# Fitting a minibinder to Endoribonuclease L-PSP

How does a protein grip a surface that offers few large side chains to hold? This site on bacterial Endoribonuclease L-PSP combines helical alanines and valine with loop glycines, bordered by polar and charged groups that are costly to take out of water. An 81-residue minibinder faces it with a set of β-strands.

Target sequence: MEMVAHNPADGVYAATSDYVHAMEVRGAQRMLFVSGTMGLDPAGKPGAGLTEQLRLVWDNIRAILASAGMTVDHIVRQTSYLRDAAYAEENAAARVAALGGRAIPTTAIVVQTLESDWLIELEIVAVA

Starting binder: SNVEIFEARRVAQGTVFAIVRFKGIDYLIMFNERTGELMVWEIIKDEETDNLSYVLVKLSPEDWEEIRRAVEEEVDRQDRQ

Folding the sequences together gives this model.
């Protein structure tokens, strides 16, 4: 399996170092489409504030990936649904830390999540 | 002062990822060797929960130069391995 980043030098605005415009996957045998994942503990309770919800959501994603025999290195796309634009910087840092600096296609957008105390919701696609 | 490197690696597209300690502060760093783009977060540990939070910061040019040299030396060493 091969992952190829596509960041055109012209014809499109420049990506920052923490993401790429596109990733091409060649020769994948499995695809994992993960539902929107919230920063909830095992009892379904939201973490107290953004920092805890970011820790919980990535813990939850790692557990979901592990159930399929995958790790964060298998993630090829991530979408962040943020309740407030002020969350953007900490969300990006948590993603960079979780991915060990590996740049993948990302989206971050401000939304009204279904519950007001779900400060964030993350959606991923992984391949192997 | 000394730069303690917890993680450092070259990733795709000229980007270097690093986690370091410098002057008693932990930093998460994304640096692009091609463009010079730099993103630095101070890593703050919550003493009660052990959760890590990240605050975007600007390093002085002198502090960045010292950290950059240490990080680049480490990733260059890895490439020779």
């Amino acid at each position: 399996m091969e992952m190829v980043a596509h960041n055109p030098a012209d014809g499109v605005y420049a990506a920052t170092s923490d993401y790429v415009h596109a990733m091409e996957v060649r020769g994948a045998q499995r695809m994992l489409f993960v539902s929107g994942t919230m920063g909830l503990d095992p009892a379904g309770k939201p973490g107290a504030g953004l920092t805890e919800q970011l820790r919980l959501v990535w813990d939850n994603i790692r557990a979901i990936l592990a159930s399929a025999g995958m790790t964060v290195d298998h993630i090829v796309r991530q979408t962040s649904y943020l309740r407030d634009a002020a969350y953007a910087e900490e969300n990006a840092a948590a993603r960079v830390a979780a991915l060990g600096g590996r740049a993948i296609p990302t989206t971050a957008i401000v939304v009204q999540t279904l519950e007001s105390d779900w400060l964030i919701e993350l959606e991923i696609v992984a391949v192997a | 002062s000394n730069v303690e490197i917890f993680e450092a690696r070259r990733v795709a597209q000229g980007t270097v990822f690093a986690i370091v300690r410098f002057k008693g502060i932990d930093y998460l760093i994304m640096f692009n060797e091609r463009t010079g783009e730099l993103m630095v977060w101070e890593i703050i540990k919550d003493e009660e929960t052990d959760n890590l939070s990240y605050v975007l910061v600007k390093l002085s040019p002198e502090d960045w130069e010292e950290i950059r040299r240490a990080v680049e030396e480490e990733v260059d060493r890895q490439d020779r391995q």

All structures and binding outcomes here are computed predictions, not measurements. Each variant is made from the best design so far and compared with it, and mutations are always in the binder.

## 1. Gln13 and Asn32

Carrying arginine in place of Gln13 and serine in place of Asn32, the binder is predicted to bind like the starting design. Loop residue Gln13 hydrogen-bonds to target Asn7, while Asn32, on strand 3, grazes target Ser17. Neither replacement keeps a steady contact, suggesting that these interactions contribute little here. The starting design stays.

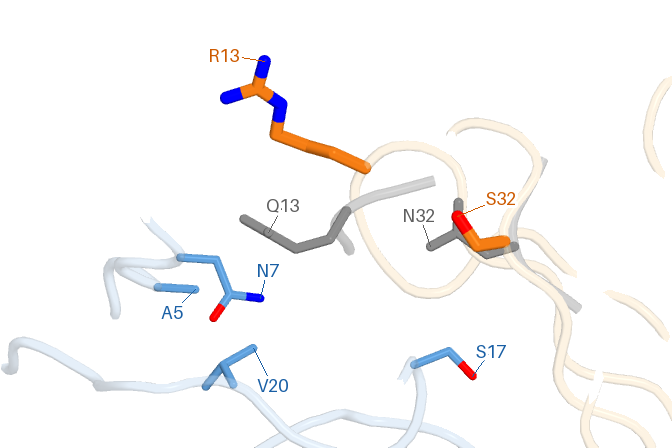
Arginine replaces Gln13 and serine replaces Asn32 (old side chains gray, new orange) near target Asn7 and Ser17 (blue). These views use one predicted model apiece and draw its polar contacts as dashes; the text counts only contacts that most of the models share.

## 2. Phe17 and Ser53

Histidine in place of Phe17, with leucine in place of Ser53, is a predicted setback. Phe17, on strand 2, lies against target Val96, Gly100 and Gly101; Ser53, on strand 5, meets target Thr51. The variant has no reliable bound model. Glycines leave backbone accessible to a flat ring, and the smaller, more polar histidine may cover it poorly, though leucine could also be responsible.

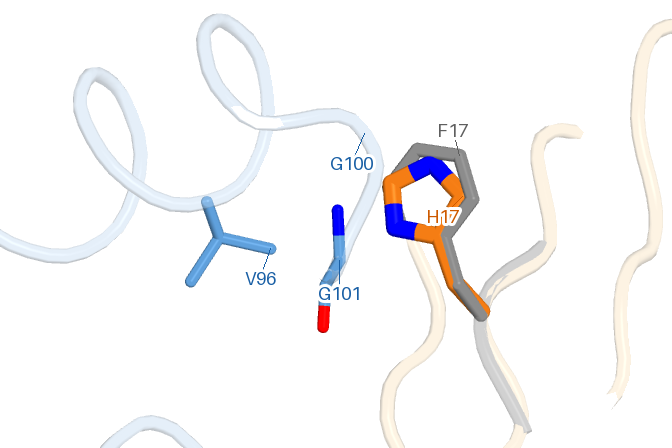
Histidine replaces Phe17, overlaid on the earlier pose beside target Val96, Gly100 and Gly101.

## 3. Arg9 and Asn51

The variant with lysine in place of Arg9 and aspartate in place of Asn51 gains predicted affinity. On strand 1, lysine preserves arginine's hydrogen bond to the backbone of target Gly100. On strand 5, aspartate turns a hydrogen bond with target Arg55 into a salt bridge, which plausibly outweighs repulsion from nearby target Glu52. Both mutations are carried forward.

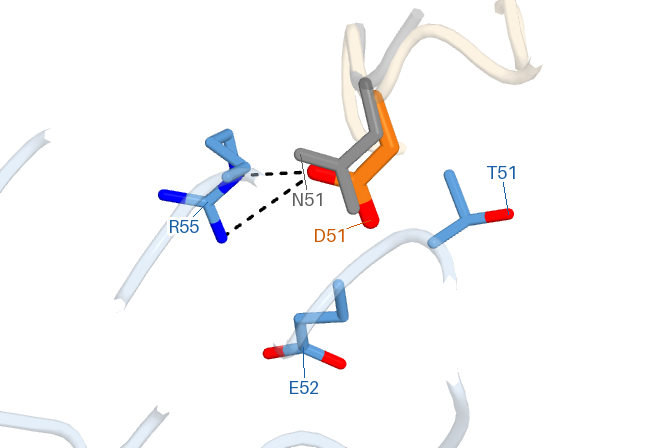
Aspartate replaces Asn51 near target Thr51, Glu52 and Arg55.

## 4. Lys9 and Phe17

With histidine in place of Lys9 and methionine in place of Phe17, the binder is expected to bind worse than the best design so far. Histidine keeps the backbone hydrogen bond to target Gly100 but no longer packs there. Methionine reaches both target glycines but misses Val96. Reduced packing at either position could explain the loss.

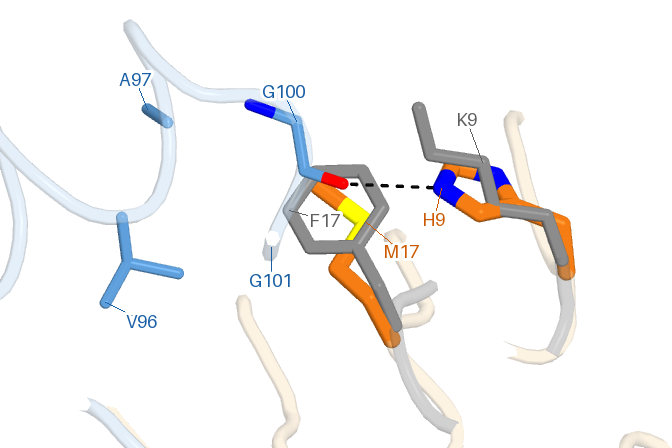
Methionine replaces Phe17 and histidine replaces Lys9 near target Val96, Gly100 and Gly101.

## 5. Gln13 and Met30

Arginine in place of Gln13, with tyrosine in place of Met30, is a computed step backward. Gln13 bonds to target Asn7, and Met30, on strand 3, rests against target Val96 and Gly101. The new contacts are uncertain. Since the same arginine is tolerated in variant 1, suspicion falls on tyrosine, whose rigid ring may not fit.

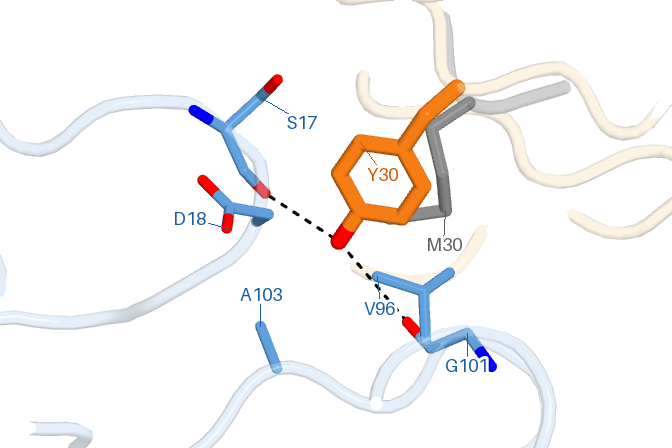
Tyrosine replaces Met30 near target Ser17, Asp18, Val96 and Gly101.

## 6. Phe17 and Leu56

The variant with serine in place of Phe17 and histidine in place of Leu56 suffers a large loss of predicted affinity. It cannot be placed confidently on the target. Serine is probably too small to span target Val96 and the glycines, while histidine may disturb the packing of strand 5 against target Glu89.

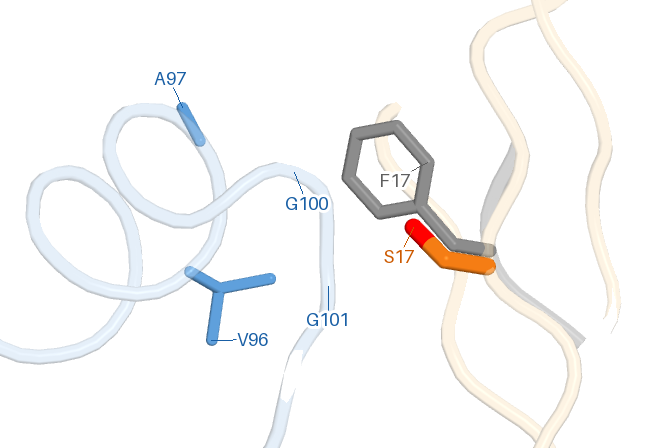
Serine replaces Phe17 near target Val96, Ala97, Gly100 and Gly101.

## 7. Phe17 and Tyr54

Carrying glutamine in place of Phe17 and arginine in place of Tyr54, the binder is predicted to bind far worse. Tyr54, on strand 5, covers target Ala93, Ala94 and Ala97, next to the patch under Phe17. No dependable pose emerges, but exchanging both rings for flexible polar groups likely suits this nonpolar surface badly.

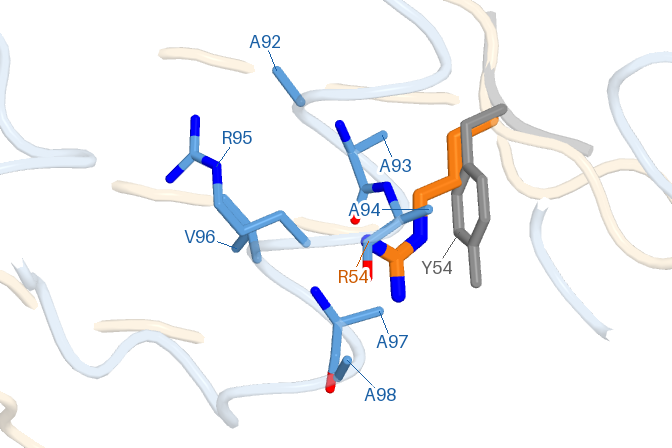
Arginine replaces Tyr54, overlaid on the earlier pose beside target Ala93, Ala94 and Ala97.

## 8. Trp41 and Tyr54

Tyrosine in place of Trp41, with tryptophan in place of Tyr54, is a major predicted setback. Trp41, on strand 4, shares target Ala93 with Tyr54; where their replacements sit is unresolved. Both positions remain aromatic, so ring size and shape appear to matter at one or both.

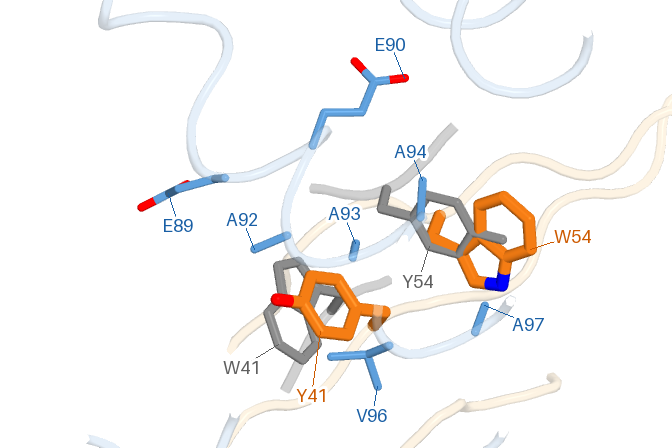
Tryptophan replaces Tyr54 and tyrosine replaces Trp41 near target Glu89, Ala93, Ala94 and Ala97.

## 9. Met30 and Leu56

The variant with leucine in place of Met30 and arginine in place of Leu56 makes a large gain in predicted affinity. Leu30 keeps target Val96 and trades Gly101 for Ser17 and Asp18. Arg56 still lies against target Glu89 and adds a salt bridge to it. Charge pairing and altered packing may both help, even though binder Gln13 loses its hydrogen bond to target Asn7. Both mutations are kept.

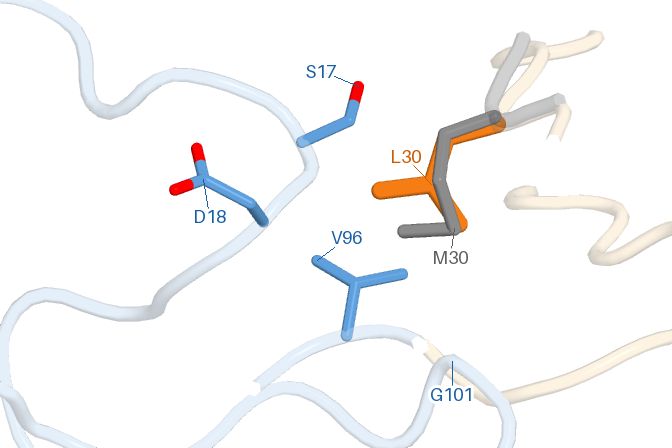
Leucine replaces Met30 among target Ser17, Asp18, Val96 and Gly101.

## 10. Leu28 and Asp51

With valine in place of Leu28 and glutamate in place of Asp51, the binder is expected to bind much more weakly. Leu28, on strand 3, contacts target Ala93, Val96 and Ala97; valine only brushes Val96, which binder Trp41 now also reaches. Glutamate retains the salt bridge to target Arg55, so valine's shorter reach is the likelier cause.

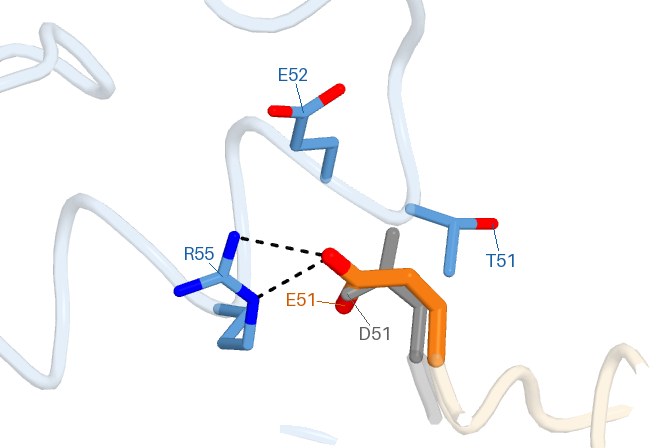
Glutamate replaces Asp51 near target Thr51, Glu52 and Arg55.

## 11. Ala12 and Met39

Proline in place of Ala12, with phenylalanine in place of Met39, is a predicted improvement. Neither residue at position 12 steadily touches the target, although proline may stiffen that loop. On strand 4, position 39 shifts from target Asp18 to Thr16. Elsewhere, binder Phe17 gains target Ala97, Leu30 gains target Gly101 and Asn32 hydrogen-bonds to target Ser17, while Leu28 loses target Val96. The benefit may come from this wider resettling. Both mutations are carried forward.

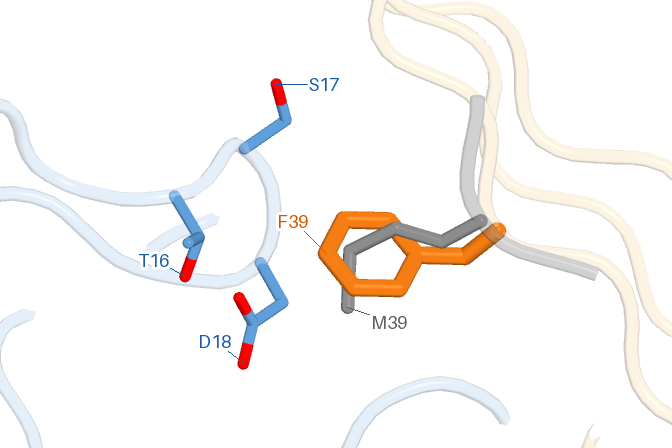
Phenylalanine replaces Met39 beside target Thr16, Ser17 and Asp18.

## 12. Glu37 and Tyr54

The variant with tryptophan in place of Glu37 and isoleucine in place of Tyr54 drops sharply in predicted affinity. Glu37, on strand 4, touches target Thr16 and hydrogen-bonds to both the backbone and side chain of target Ser17. With no trustworthy pose, two explanations remain open: tryptophan cannot reproduce those bonds, and isoleucine may cover the target alanines poorly.

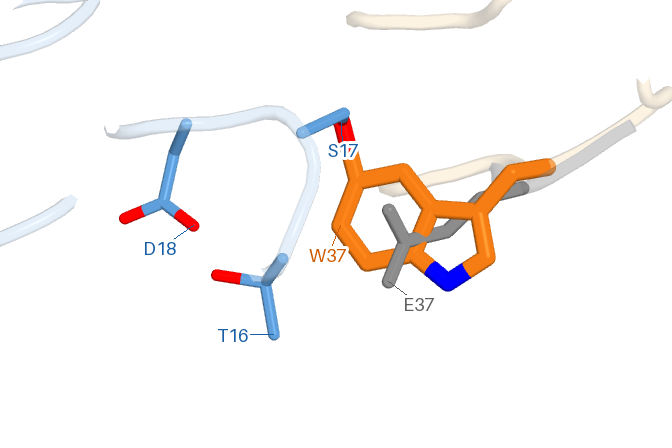
Tryptophan replaces Glu37 beside target Thr16, Ser17 and Asp18.

## 13. Phe17 and Asn32

Carrying aspartate in place of Phe17 and leucine in place of Asn32, the binder is predicted to bind far worse. Its placement is uncertain. Aspartate would bring a charge to the nonpolar patch around target Val96, and leucine's side chain cannot make asparagine's hydrogen bond to target Ser17.

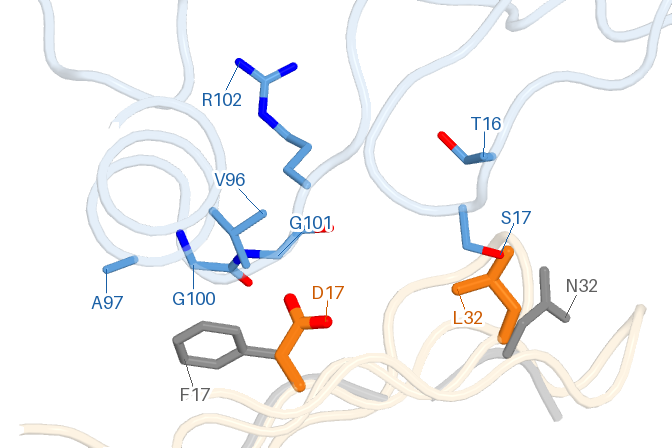
Aspartate replaces Phe17 and leucine replaces Asn32, overlaid on the earlier pose near target Ser17, Val96 and Gly101.

## 14. Leu30 and Glu37

Lysine in place of Leu30, with glutamine in place of Glu37, is a large computed setback. Lysine keeps target Val96 and bonds to the backbone of target Ser17, but leaves Asp18 and Gly101. Glutamine holds that serine's side chain but loses its backbone and target Thr16. Binder Val11 and Asn32 also lose contacts. The new hydrogen bond apparently cannot repay these losses.

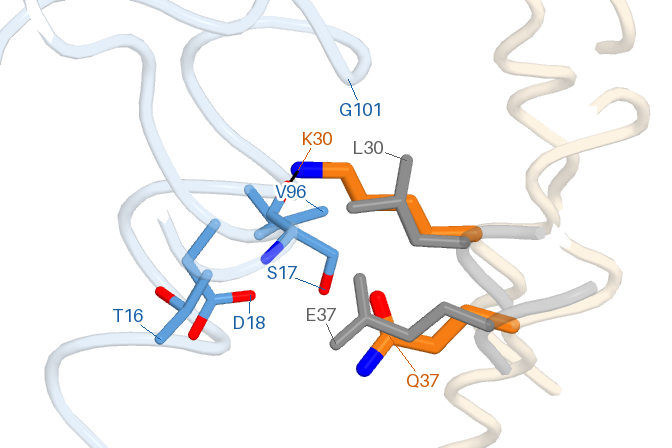
Lysine replaces Leu30 and glutamine replaces Glu37 near target Thr16, Ser17 and Val96.

## 15. Phe17 and Leu30

The variant with histidine in place of Phe17 and glutamine in place of Leu30 shows a steep loss of predicted affinity. Both new residues hydrogen-bond to the backbone of target Gly101. However, histidine gives up target Val96 and Ala97, glutamine leaves target Asp18, and binder Asn32 loses its hydrogen bond. Burying these polar groups probably costs more than their bonds return.

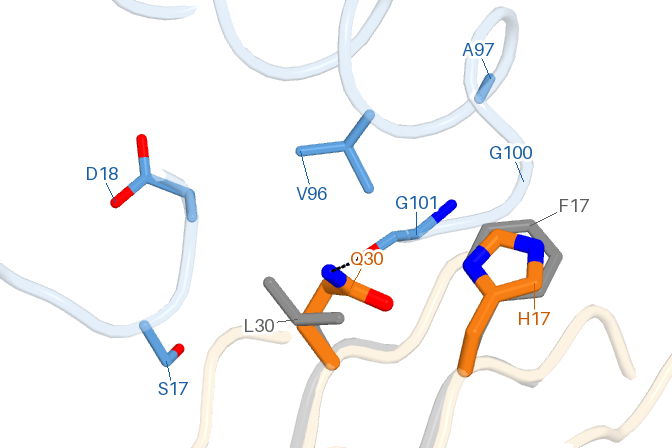
Histidine replaces Phe17 and glutamine replaces Leu30 near target Val96, Gly100 and Gly101.

## 16. Leu30 and Asn32

With proline in place of Leu30 and aspartate in place of Asn32, the binder is expected to bind much worse. Of leucine's contacts, proline retains only target Val96, and its lack of a backbone NH may distort strand 3. Aspartate merely skims target Ser17, without asparagine's hydrogen bond.

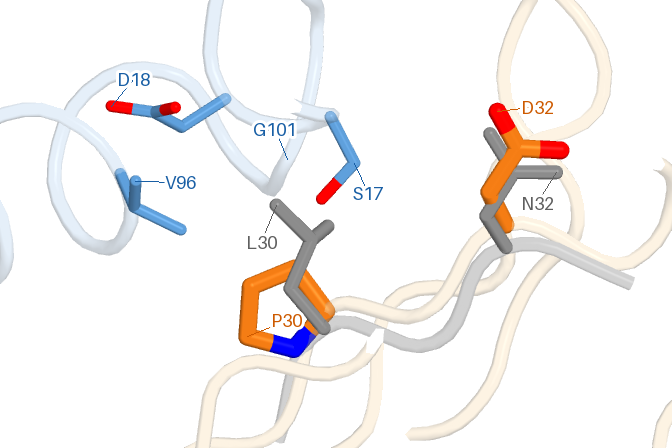
Proline replaces Leu30 and aspartate replaces Asn32 near target Ser17, Asp18 and Val96.

## What this target wants

Variant 11 ranks best overall, with far better predicted binding than the start. It carries Lys9, Pro12, Leu30, Phe39, Asp51 and Arg56.

Final binder: SNVEIFEAKRVPQGTVFAIVRFKGIDYLILFNERTGELFVWEIIKDEETDDLSYVRVKLSPEDWEEIRRAVEEEVDRQDRQ

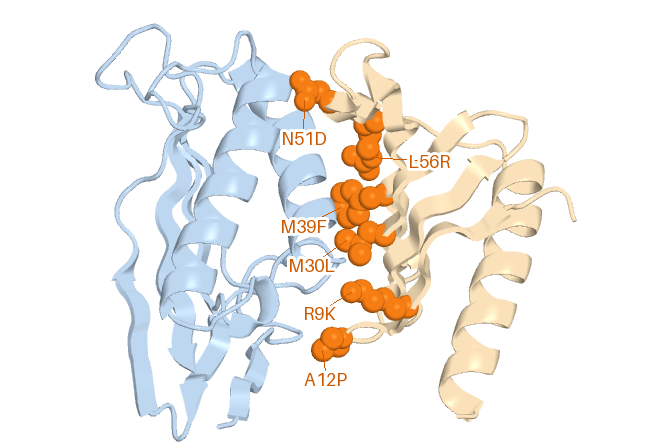
The final complex, with the target pale blue, the binder pale orange and side chains that differ from the start as orange spheres.

Because mutations come in pairs, individual preferences are inferences. The predictions favor a hydrophobic center: binder Phe17 and Leu30 over target Val96 and the glycine loop, with binder Leu28, Trp41 and Tyr54 along the alanine-rich helix. Around it they favor complementary charges, with binder Asp51 facing target Arg55 and binder Arg56 facing target Glu89. Binder Glu37 and Asn32 supply hydrogen bonds to target Ser17, and Phe39 rests against target Thr16.

They argue against small or polar replacements for binder Phe17, polar residues or proline at position 30, shortening Leu28, swapping the rings at positions 41 and 54, and trading central packing for extra hydrogen bonds.